The target was a Ppx/GppA phosphatase N-terminal domain-containing protein from Actinomycetaceae. Its site was a largely helical surface on which small and nonpolar side chains lay among charged ones, and the binder was a helical miniprotein of 64 residues. All structures and effects on binding described here were computed, and none was tested by experiment.

Target sequence: MGREGGKVAAIDCGTNSIRLLIGHMESGSFVDDLRTMEIVRLGEGVDRTGYLSEAAIVRTANQAKEYAQICREAGVNRLRFVATSASRDAQNRDDFRVAVKDAVGIEPEVVEGNEEAALSFTGAVSSLYEAENPVMVIDIGGGSTEFVAGAAKTGVLGAISMNMGSVRVTEKFPEIAAPNPDASRAVAWIDSLIDEAAAAVPFTQVNSLVGVAGTVTTITCHALGLKKWDPEAVHASRFSLEQMVASCDYMINASVDELARLPYMPAGREDVISVGALIWRQIVCRAAADNPKLRGNWVSEHDILDGIALSII

Starting binder sequence: MSKPDYTDEELKKLEELRKKNLEKGKGFGFTPKDLENMSEEEIKEIVRLANVYYKAVIRKASQQ

A model of the two together, with the target as the first chain:
């Protein structure tokens, strides 16, 4: 039950970043009061070790504590804290759960499958009115990538989460960053997971492709030629296949130092954005190959974070 | 881009391979388990062929 004027808060804690959204309903529309993000690398090394490092847990809990204080000062009525892929994978996820509860006062929720897909879809399509339905929403995170087909009138038609993300692939294939880089194994692996996703959730069933989340929105800043982060310019933007591939290729080929200097690049993302761009590139190409209606893509600045907020109003 | 860096024969080979893989339930490529059993040379060839196909898709899209 949503309350007009009451403030809600959503926290999304993923493999690479933790994010806060505070907002309220005003005249039937959700209005942002505060939106912020910090790179905390909670899931660095999880795929290799099976564990969240003590340092990563502390770093993340400290940031969550700061967000909890912001929520208290803002007079937030309801807070939902969602944790995704890194927390699903870690053997010591209970250590993280306890640290967050101590820092924030509530336990993080580890959402799975259908709920994660529904949250991501709902967020992505909020205020995205021009994309022809059904749509395929692609949510690229640090640890996982969600493929969600859906329509406003029917909801989610199908969904699958693949264990590929900017952090996970970067760590799995260190030869991408070697002095003589070789992305062959990474590309083949990414393509094999896209094959699995496309078999489960075919691109042929949708009329539009929508990219969301930090990797896609950062690449979009390049495609738009932005001199600073501008979420109003990013939301509901549309690109030809050629435009989006060119921006992906820029990110793939640029040095980490060059990427770090981009005015819209959050500190810490420069190390993994090239692999994130590789994932996005392969997805947009496959979508276009399977379905001529997908020879371009929309970008939504809204994603699972927005879906979480909408779920508690 | 005036001249493609692939031949019509390569593109036709790719279209045939994609159809064959789909009939086997493998789609365009191979599973992660399949890749673990492939040589480095086989992996590089799969990647090269996928890139050729995607370059053709991008070129076709830019002509509209």
């Amino acid at each position: 039950m949503g309350r007009e004027g009451g403030k809600v808060a959503a926290i999304d804690c993923g493999t690479n970043s933790i994010r806060l959204l505070i907002g309220h309903m005003e005249s039937g529309s959700f209005v942002d009061d505060l939106r912020t993000m910090e790179i905390v690398r909670l899931g660095e090394g999880v795929d290799r070790t099976g564990y969240l490092s003590e340092a990563a847990i502390v770093r993340t809990a400290n940031q969550a504590k700061e967000y909890a204080q912001i929520c208290r000062e803002a007079g937030v009525n309801r807070l939902r804290f969602v944790a995704t892929s890194a927390s699903r994978d870690a053997q010591n996820r209970d250590d993280f759960r306890v640290a967050v509860k101590d820092a924030v006062g509530i336990e993080p929720e580890v959402v799975e499958g259908n709920e994660e897909a529904a949250l991501s879809f709902t967020g992505a399509v909020s205020s995205l009115y021009e994309a022809e339905n059904p749509v395929m929403v692609i949510d690229i995170g640090g640890g996982s990538t969600e493929f969600v087909a859906g329509a406003a009138k029917t909801g989610v038609l199908g969904a699958i989460s693949m264990n590929m993300g900017s952090v996970r692939v970067t760590e799995k294939f260190p030869e991408i960053a070697a002095p003589n880089p070789d992305a062959s194994r990474a590309v083949a692996w990414i393509d094999s997971l896209i094959d699995e996703a496309a078999a489960a959730v075919p691109f042929t069933q949708v009329n539009s492709l929508v990219g969301v989340a930090g990797t896609v929105t950062t690449i979009t800043c390049h495609a738009l030629g932005l001199k600073k982060w501008d979420p109003e310019a990013v939301h509901a933007s549309r690109f030809s296949l050629e435009q989006m591939v060119a921006s992906c290729d820029y990110m793939i080929n640029a040095s980490v130092d060059e990427l770090a200097r981009l005015p819209y690049m959050p500190a810490g993302r420069e190390d993994v954005i090239s692999v994130g761009a590789l994932i996005w590139r392969q997805i947009v190409c496959r979508a276009a190959a399977d379905n001529p209606k997908l020879r371009g893509n929309w970008v939504s600045e809204h994603d699972i974070l927005d879906g979480i907020a909408l779920s508690i109003i | 881009m005036s001249k493609p860096d692939y031949t019509d024969e390569e593109l036709k080979k790719l279209e045939e391979l994609r159809k064959k893989n789909l009939e086997k339930g493998k789609g365009f490529g191979f599973t992660p388990k399949d890749l673990e059993n492939m040589s480095e040379e086989e992996i590089k060839e799969i990647v090269r062929l996928a890139n050729v196909y995607y370059k053709a898709v991008i070129r076709k899209a830019s002509q509209q």

The binder's third helix ran along the site from target D182 and S184 to L241 and R295. Its second helix lay against target W189, and R18 of its first helix formed a salt bridge with target D290. Throughout, residues numbered up to 64 are the binder's and higher numbers are the target's. Each mutant was made from, and compared with, the best design so far, called the baseline.

The Y54->G mutant was scored as highly detrimental to predicted binding. Y54, in the third helix, had rested against target C285 and R286, and with glycine there the binder could not be placed reliably. Glycine offers no side chain and tends to loosen helices, either of which could have contributed.

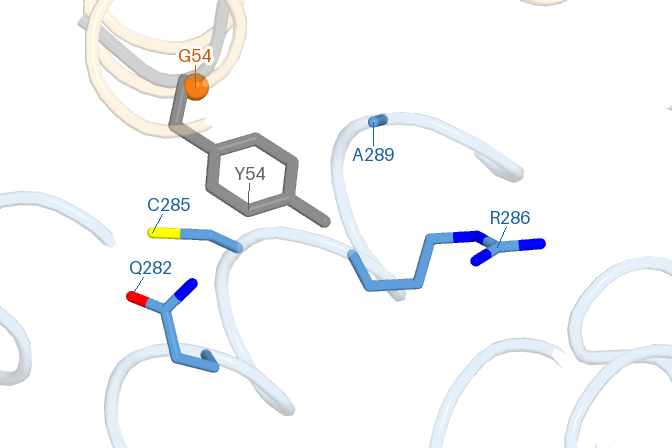
Y54->G is laid onto the earlier pose beside target Q282, C285, R286 and A289, with the old residue gray, the new one orange and the target blue. Dashes in these pictures mark polar contacts in a single prediction; the discussion ignores those that don't recur across predictions.

Predicted binding after F30->L was about the same. Both side chains only grazed target S192 and D195 from a binder loop, so the aromatic ring seemed to offer nothing that leucine could not.

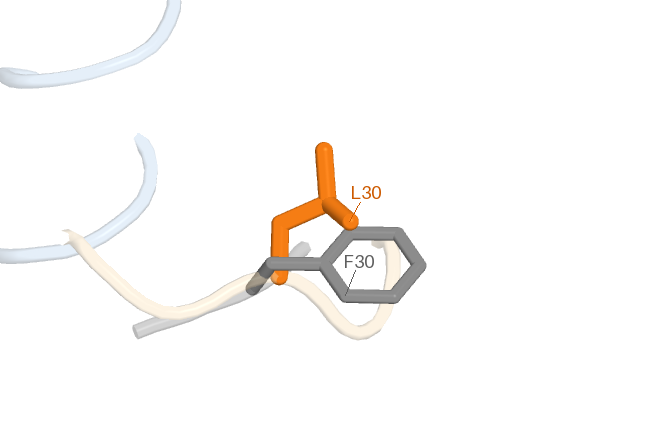
F30->L is shown, with no target residue near enough to draw.

T31->S/K60->D, at the margins of the binding region, had a neutral influence on modeled binding. Loop position 31 kept its faint contact with target S192, as did position 60 of the third helix with R295. Even a charge reversal apparently mattered little at so slight a contact.

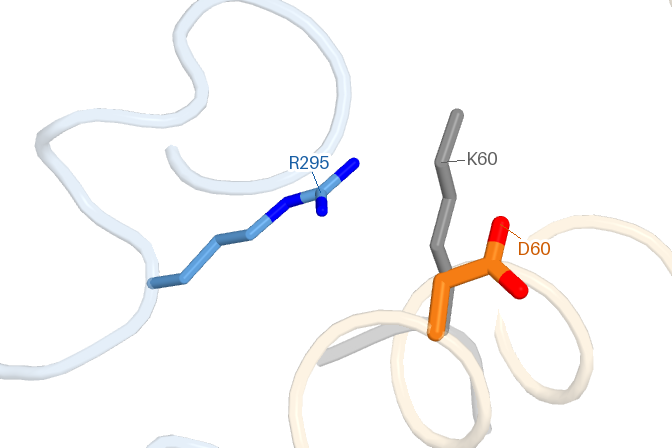
K60->D is shown with target R295.

K60->R did essentially nothing to predicted binding relative to the baseline. Arginine preserved the positive charge and, like lysine, only brushed target R295.

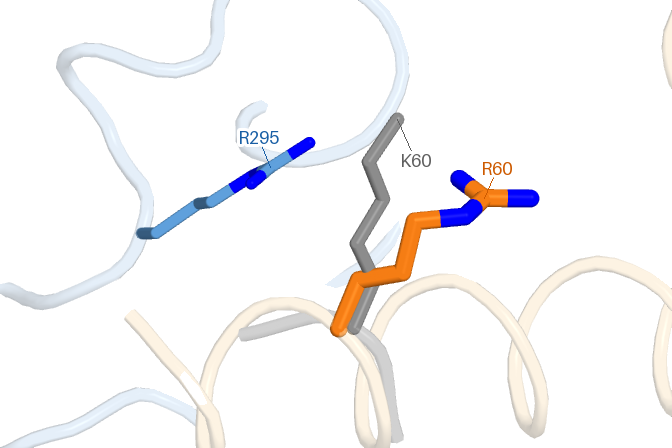
K60->R is shown with target R295.

The F30->S mutant was scored as beneficial to predicted binding and became the baseline. Serine made the same marginal contacts with target S192 and D195, while the backbone of binder F28 lost its hydrogen bond to D195, so the contacts did not explain the gain. A small polar residue may have suited this loop better than a large hydrophobic one with little to pack against.

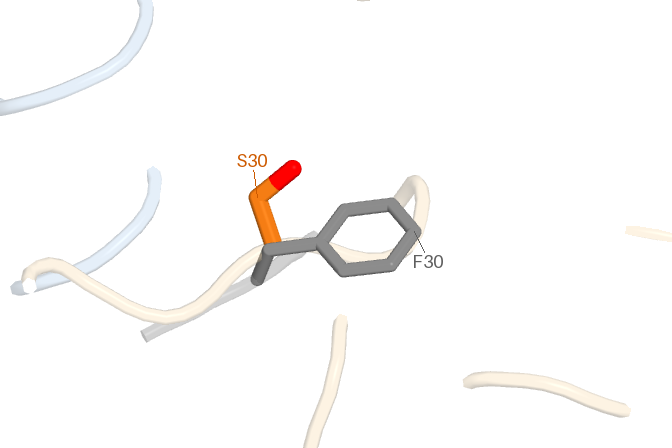
F30->S is shown, with no target residue close enough to appear.

Binding after Y54->R was predicted to be weaker. Arginine kept the contact with target C285 but exchanged R286 for R281, bringing two positive charges together. A neutral aromatic ring probably fitted this arginine-lined patch better than a flexible cation did.

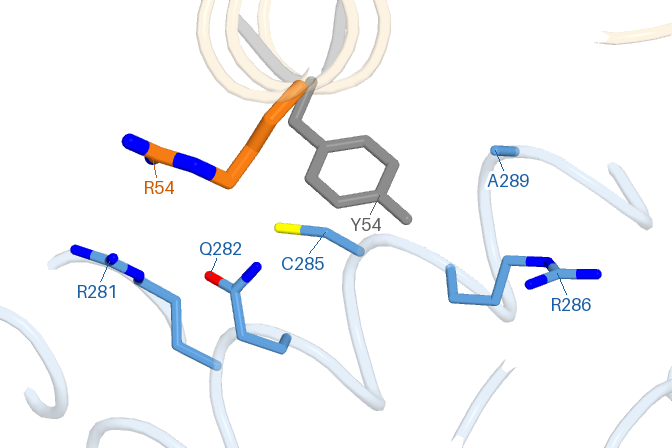
Y54->R is shown among target R281, Q282, C285, R286 and A289.

P32->E/Y54->L, within the binding region, strongly disfavored modeled binding. P32 of the second helix had lain against target W189 and S192, and Y54 against C285 and R286, but the mutant had no dependable bound arrangement. Glutamate is a poor substitute for proline against an aromatic ring, and leucine lacks the reach of tyrosine, though the two effects could not be separated.

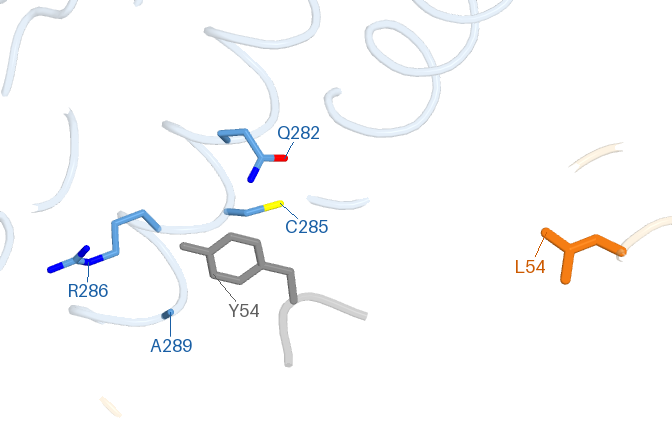
Y54->L is laid onto the earlier pose beside target Q282, C285, R286 and A289.

Relative to the baseline, K44->L/V47->H greatly reduced predicted binding. In the third helix, V47 had nestled against target S184, V187 and A188, and histidine lost the contact with A188. Leucine at 44 gave up the lysine's faint contact with D182. Elsewhere, binder Y54 gained target Q282 while R18 left A289. A bulky polar ring plausibly fitted the valine's place poorly, but neither mutation was tried alone.

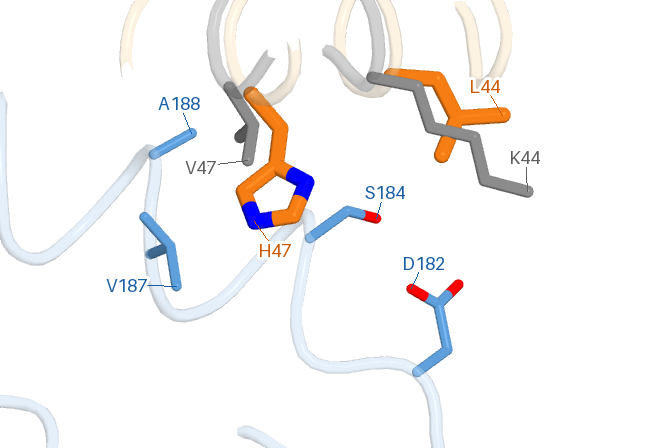
K44->L/V47->H is shown with target D182, S184, V187 and A188.

The I43->Q/K60->D mutant was scored as detrimental to predicted binding. I43 of the third helix had packed against target S184 and R185, whereas glutamine merely skimmed R185 and A188. In this baseline K60 lay against the like-charged R295, and aspartate turned that contact into a salt bridge. Binder K44 also paired with D182, and Y53 met A289. Since K60->D had been part of a neutral mutant earlier, lost nonpolar packing at 43 was the likelier cause, and the new salt bridges did not make up for it.

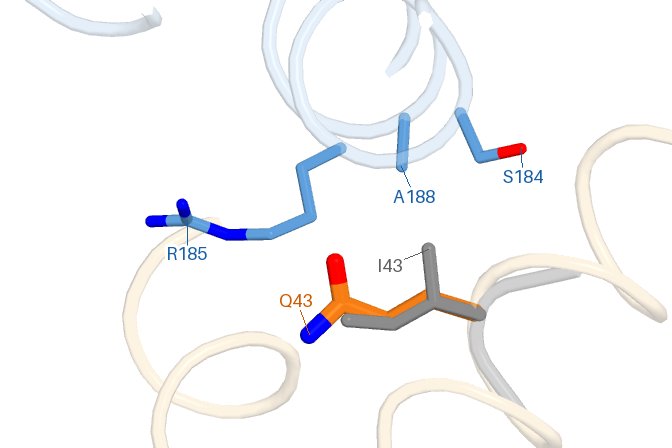
I43->Q is shown with target S184, R185 and A188.

Computed binding after F28->L was weaker. Neither residue held a lasting contact with the target from this loop position, so the interface offered no explanation. The phenylalanine may have supported the shape of the binder itself.

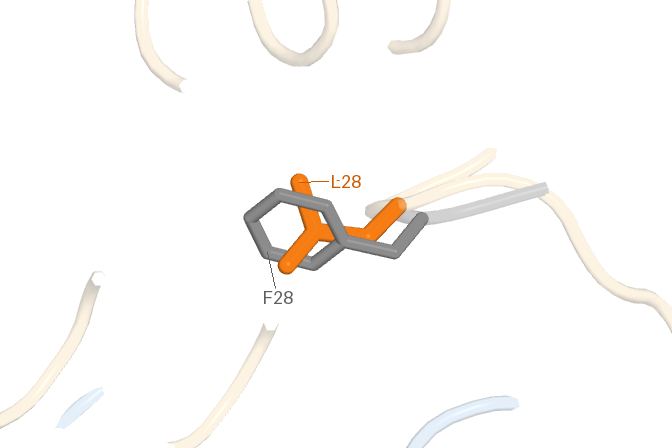
F28->L is shown, with no target residue within drawing distance.

K26->N/S30->N, in the loop bordering the site, disfavored predicted binding. Position 26 still touched target D195 only lightly and now grazed R286 as well, while position 30 remained at the fringe of S192 and D195. These small changes left the cause open. Losing a positive charge near D195 and enlarging residue 30 were both possibilities.

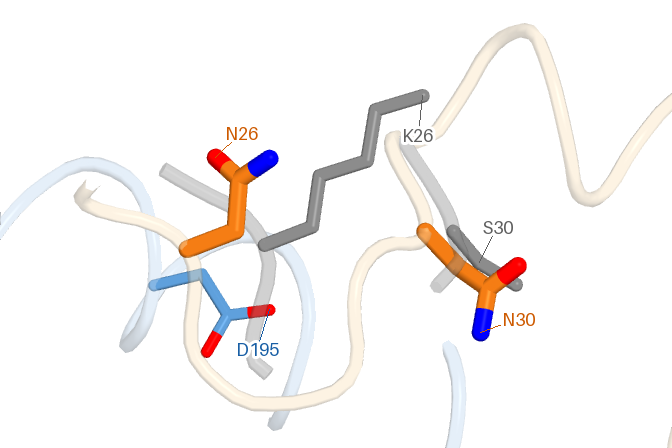
K26->N/S30->N is shown with target D195.

What I58->L did to modeled binding was reduce it. I58, late in the third helix, had fitted among target L241, E242, V245 and C285. Leucine retained only L241 and V245, although binder Y53 gained contact with A289. Because the two side chains are isomers, the result suggested that this patch was sensitive to branching as well as to hydrophobicity.

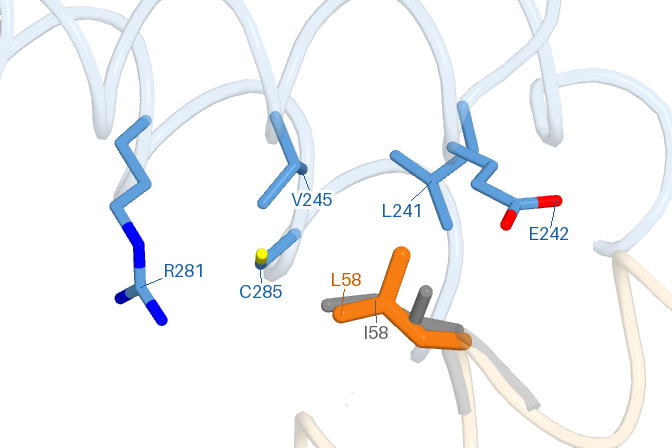
I58->L is shown among target L241, E242, V245, R281 and C285.

The E40->W/V57->E mutant was scored as highly detrimental to predicted binding. Early in the third helix, tryptophan removed a like-charge pairing with target D182 and lay against D182 and R185. Toward the other end, glutamate kept the valine's contact with A289 but lost A188 and formed a salt bridge with R295. Binder I58 also left C285, and Y53 gained A289. Placing a charge on a patch of alanines may have cost more than the salt bridge returned, although the bulky tryptophan could have shared the blame.

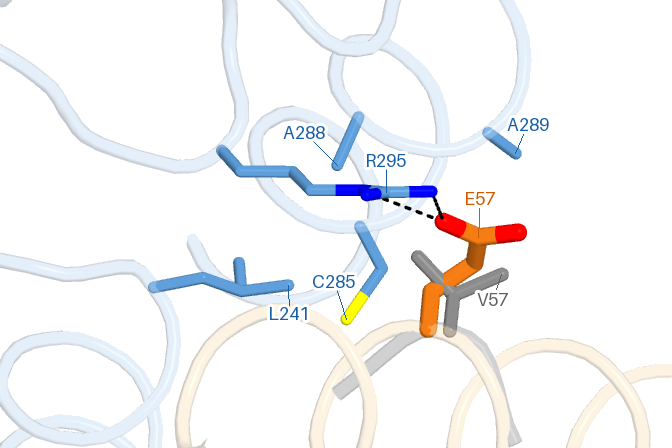
V57->E is shown with target L241, C285, A288, A289 and R295.

Binding after L14->A/E40->H was predicted to be stronger, and both mutations joined F30->S in the baseline. Position 14, in the first helix, had no persistent target contact before or after. At 40, histidine replaced the repulsion from target D182 with a hydrogen bond to it. The binder loop also engaged through its backbone, G29 bonding to D195, and S30 to S192 and the backbone of A188. In exchange, P32 lost contact with S192, L35 with A188, and I58 with C285. The better match to D182 was the most direct explanation, but an indirect contribution from A14 could not be excluded.

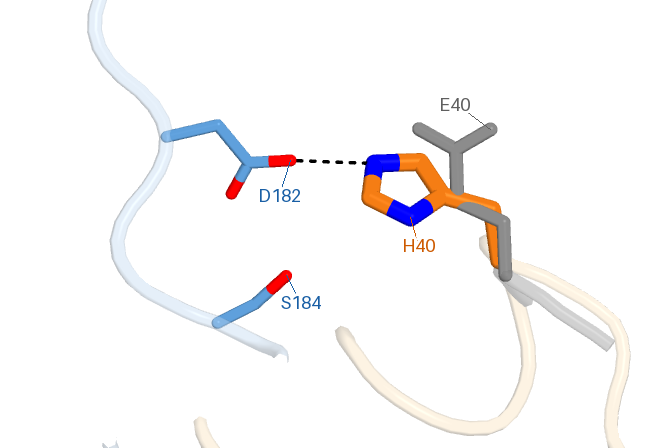
E40->H is shown with target D182 and S184.

I43->V, within the binding region, had a neutral influence on predicted binding and was not kept. Valine met target S184 and R185 just as isoleucine had, suggesting that a slightly smaller branched, nonpolar side chain sufficed.

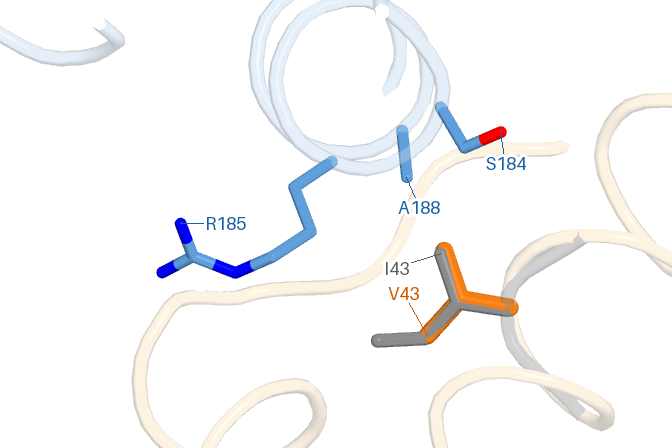
I43->V is shown with target S184, R185 and A188.

Relative to the baseline, S30->D/Y53->F reduced expected binding. Aspartate lost the serine's packing against target A188 and its backbone hydrogen bonds to A188 and S192, whereas either ring at 53, in the third helix, only brushed A289. Binder N51 also lost a hydrogen bond to R281 and Y54 left A289, while L35 regained A188. The contacts pointed to position 30, where a negative charge may have been unwelcome near target D195, though that mutation was not isolated.

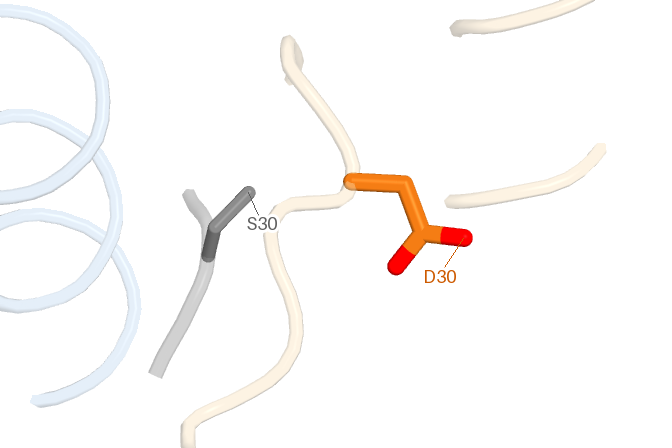
S30->D is shown with the old binder laid onto the new pose and no target residue near enough to draw.

The S30->W mutant was scored as detrimental to predicted binding. Tryptophan lay against target A188 and S192 and hydrogen-bonded to the A188 backbone, but the backbone bond to S192 was gone. Again N51 parted from R281 and Y54 from A289, although L35 recovered A188 and I58 recovered C285. The large ring appeared to make its contacts at the expense of others along the third helix.

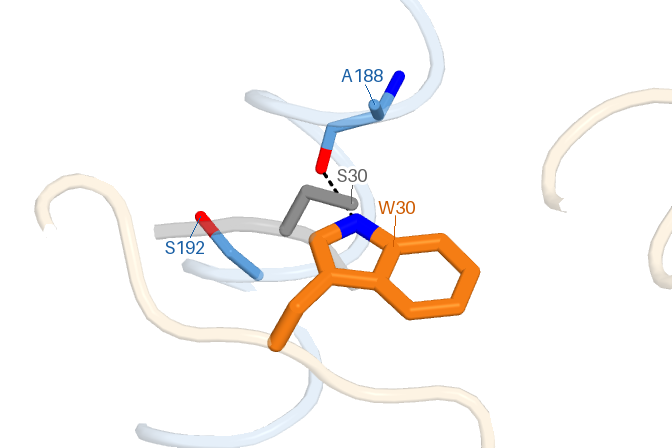
S30->W is shown with target A188 and S192.

The best design therefore carried L14->A/F30->S/E40->H. It was predicted to bind far better than the starting design, and its interface was modeled with confidence.

Final binder sequence: MSKPDYTDEELKKAEELRKKNLEKGKGFGSTPKDLENMSHEEIKEIVRLANVYYKAVIRKASQQ

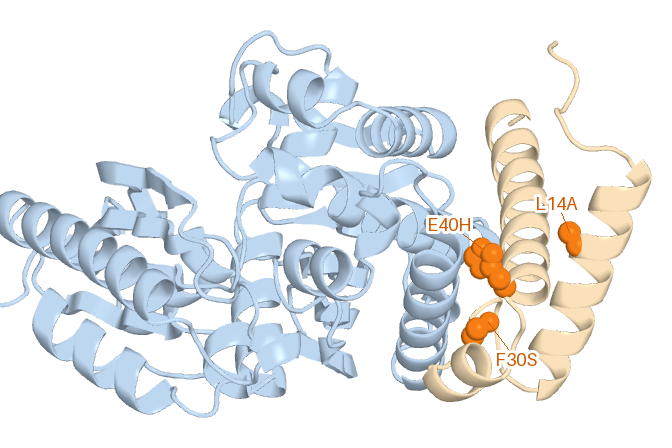
The whole final complex is shown with the target pale blue, the binder pale orange and the side chains changed by L14->A/F30->S/E40->H as orange spheres.

Against this target, the predictions favored a helix presenting closely fitted, uncharged side chains: tyrosine at 54 against target C285, R286 and A289, isoleucine at 58 against L241, E242 and V245, and isoleucine or valine at 43 against S184 and R185. Double mutants also supported keeping valines at 47 and 57 and proline at 32 against W189. Around this core, the favored design had serine at 30, in a loop whose backbone bonded to A188, S192 and D195, and a hydrogen-bonding histidine in place of an acid opposite D182. It also retained F28, despite that residue's lack of steady target contact, whereas positions 31 and 60 appeared tolerant.

The predictions argued against glycine or arginine at 54, leucine at 28 or 58, and large hydrophobic residues at 30. With less certainty, they also disfavored asparagine or aspartate at 30 and polar or charged residues at 32, 43, 47 and 57. Mutants that gave up nonpolar packing were predicted to bind more weakly even when they gained a salt bridge.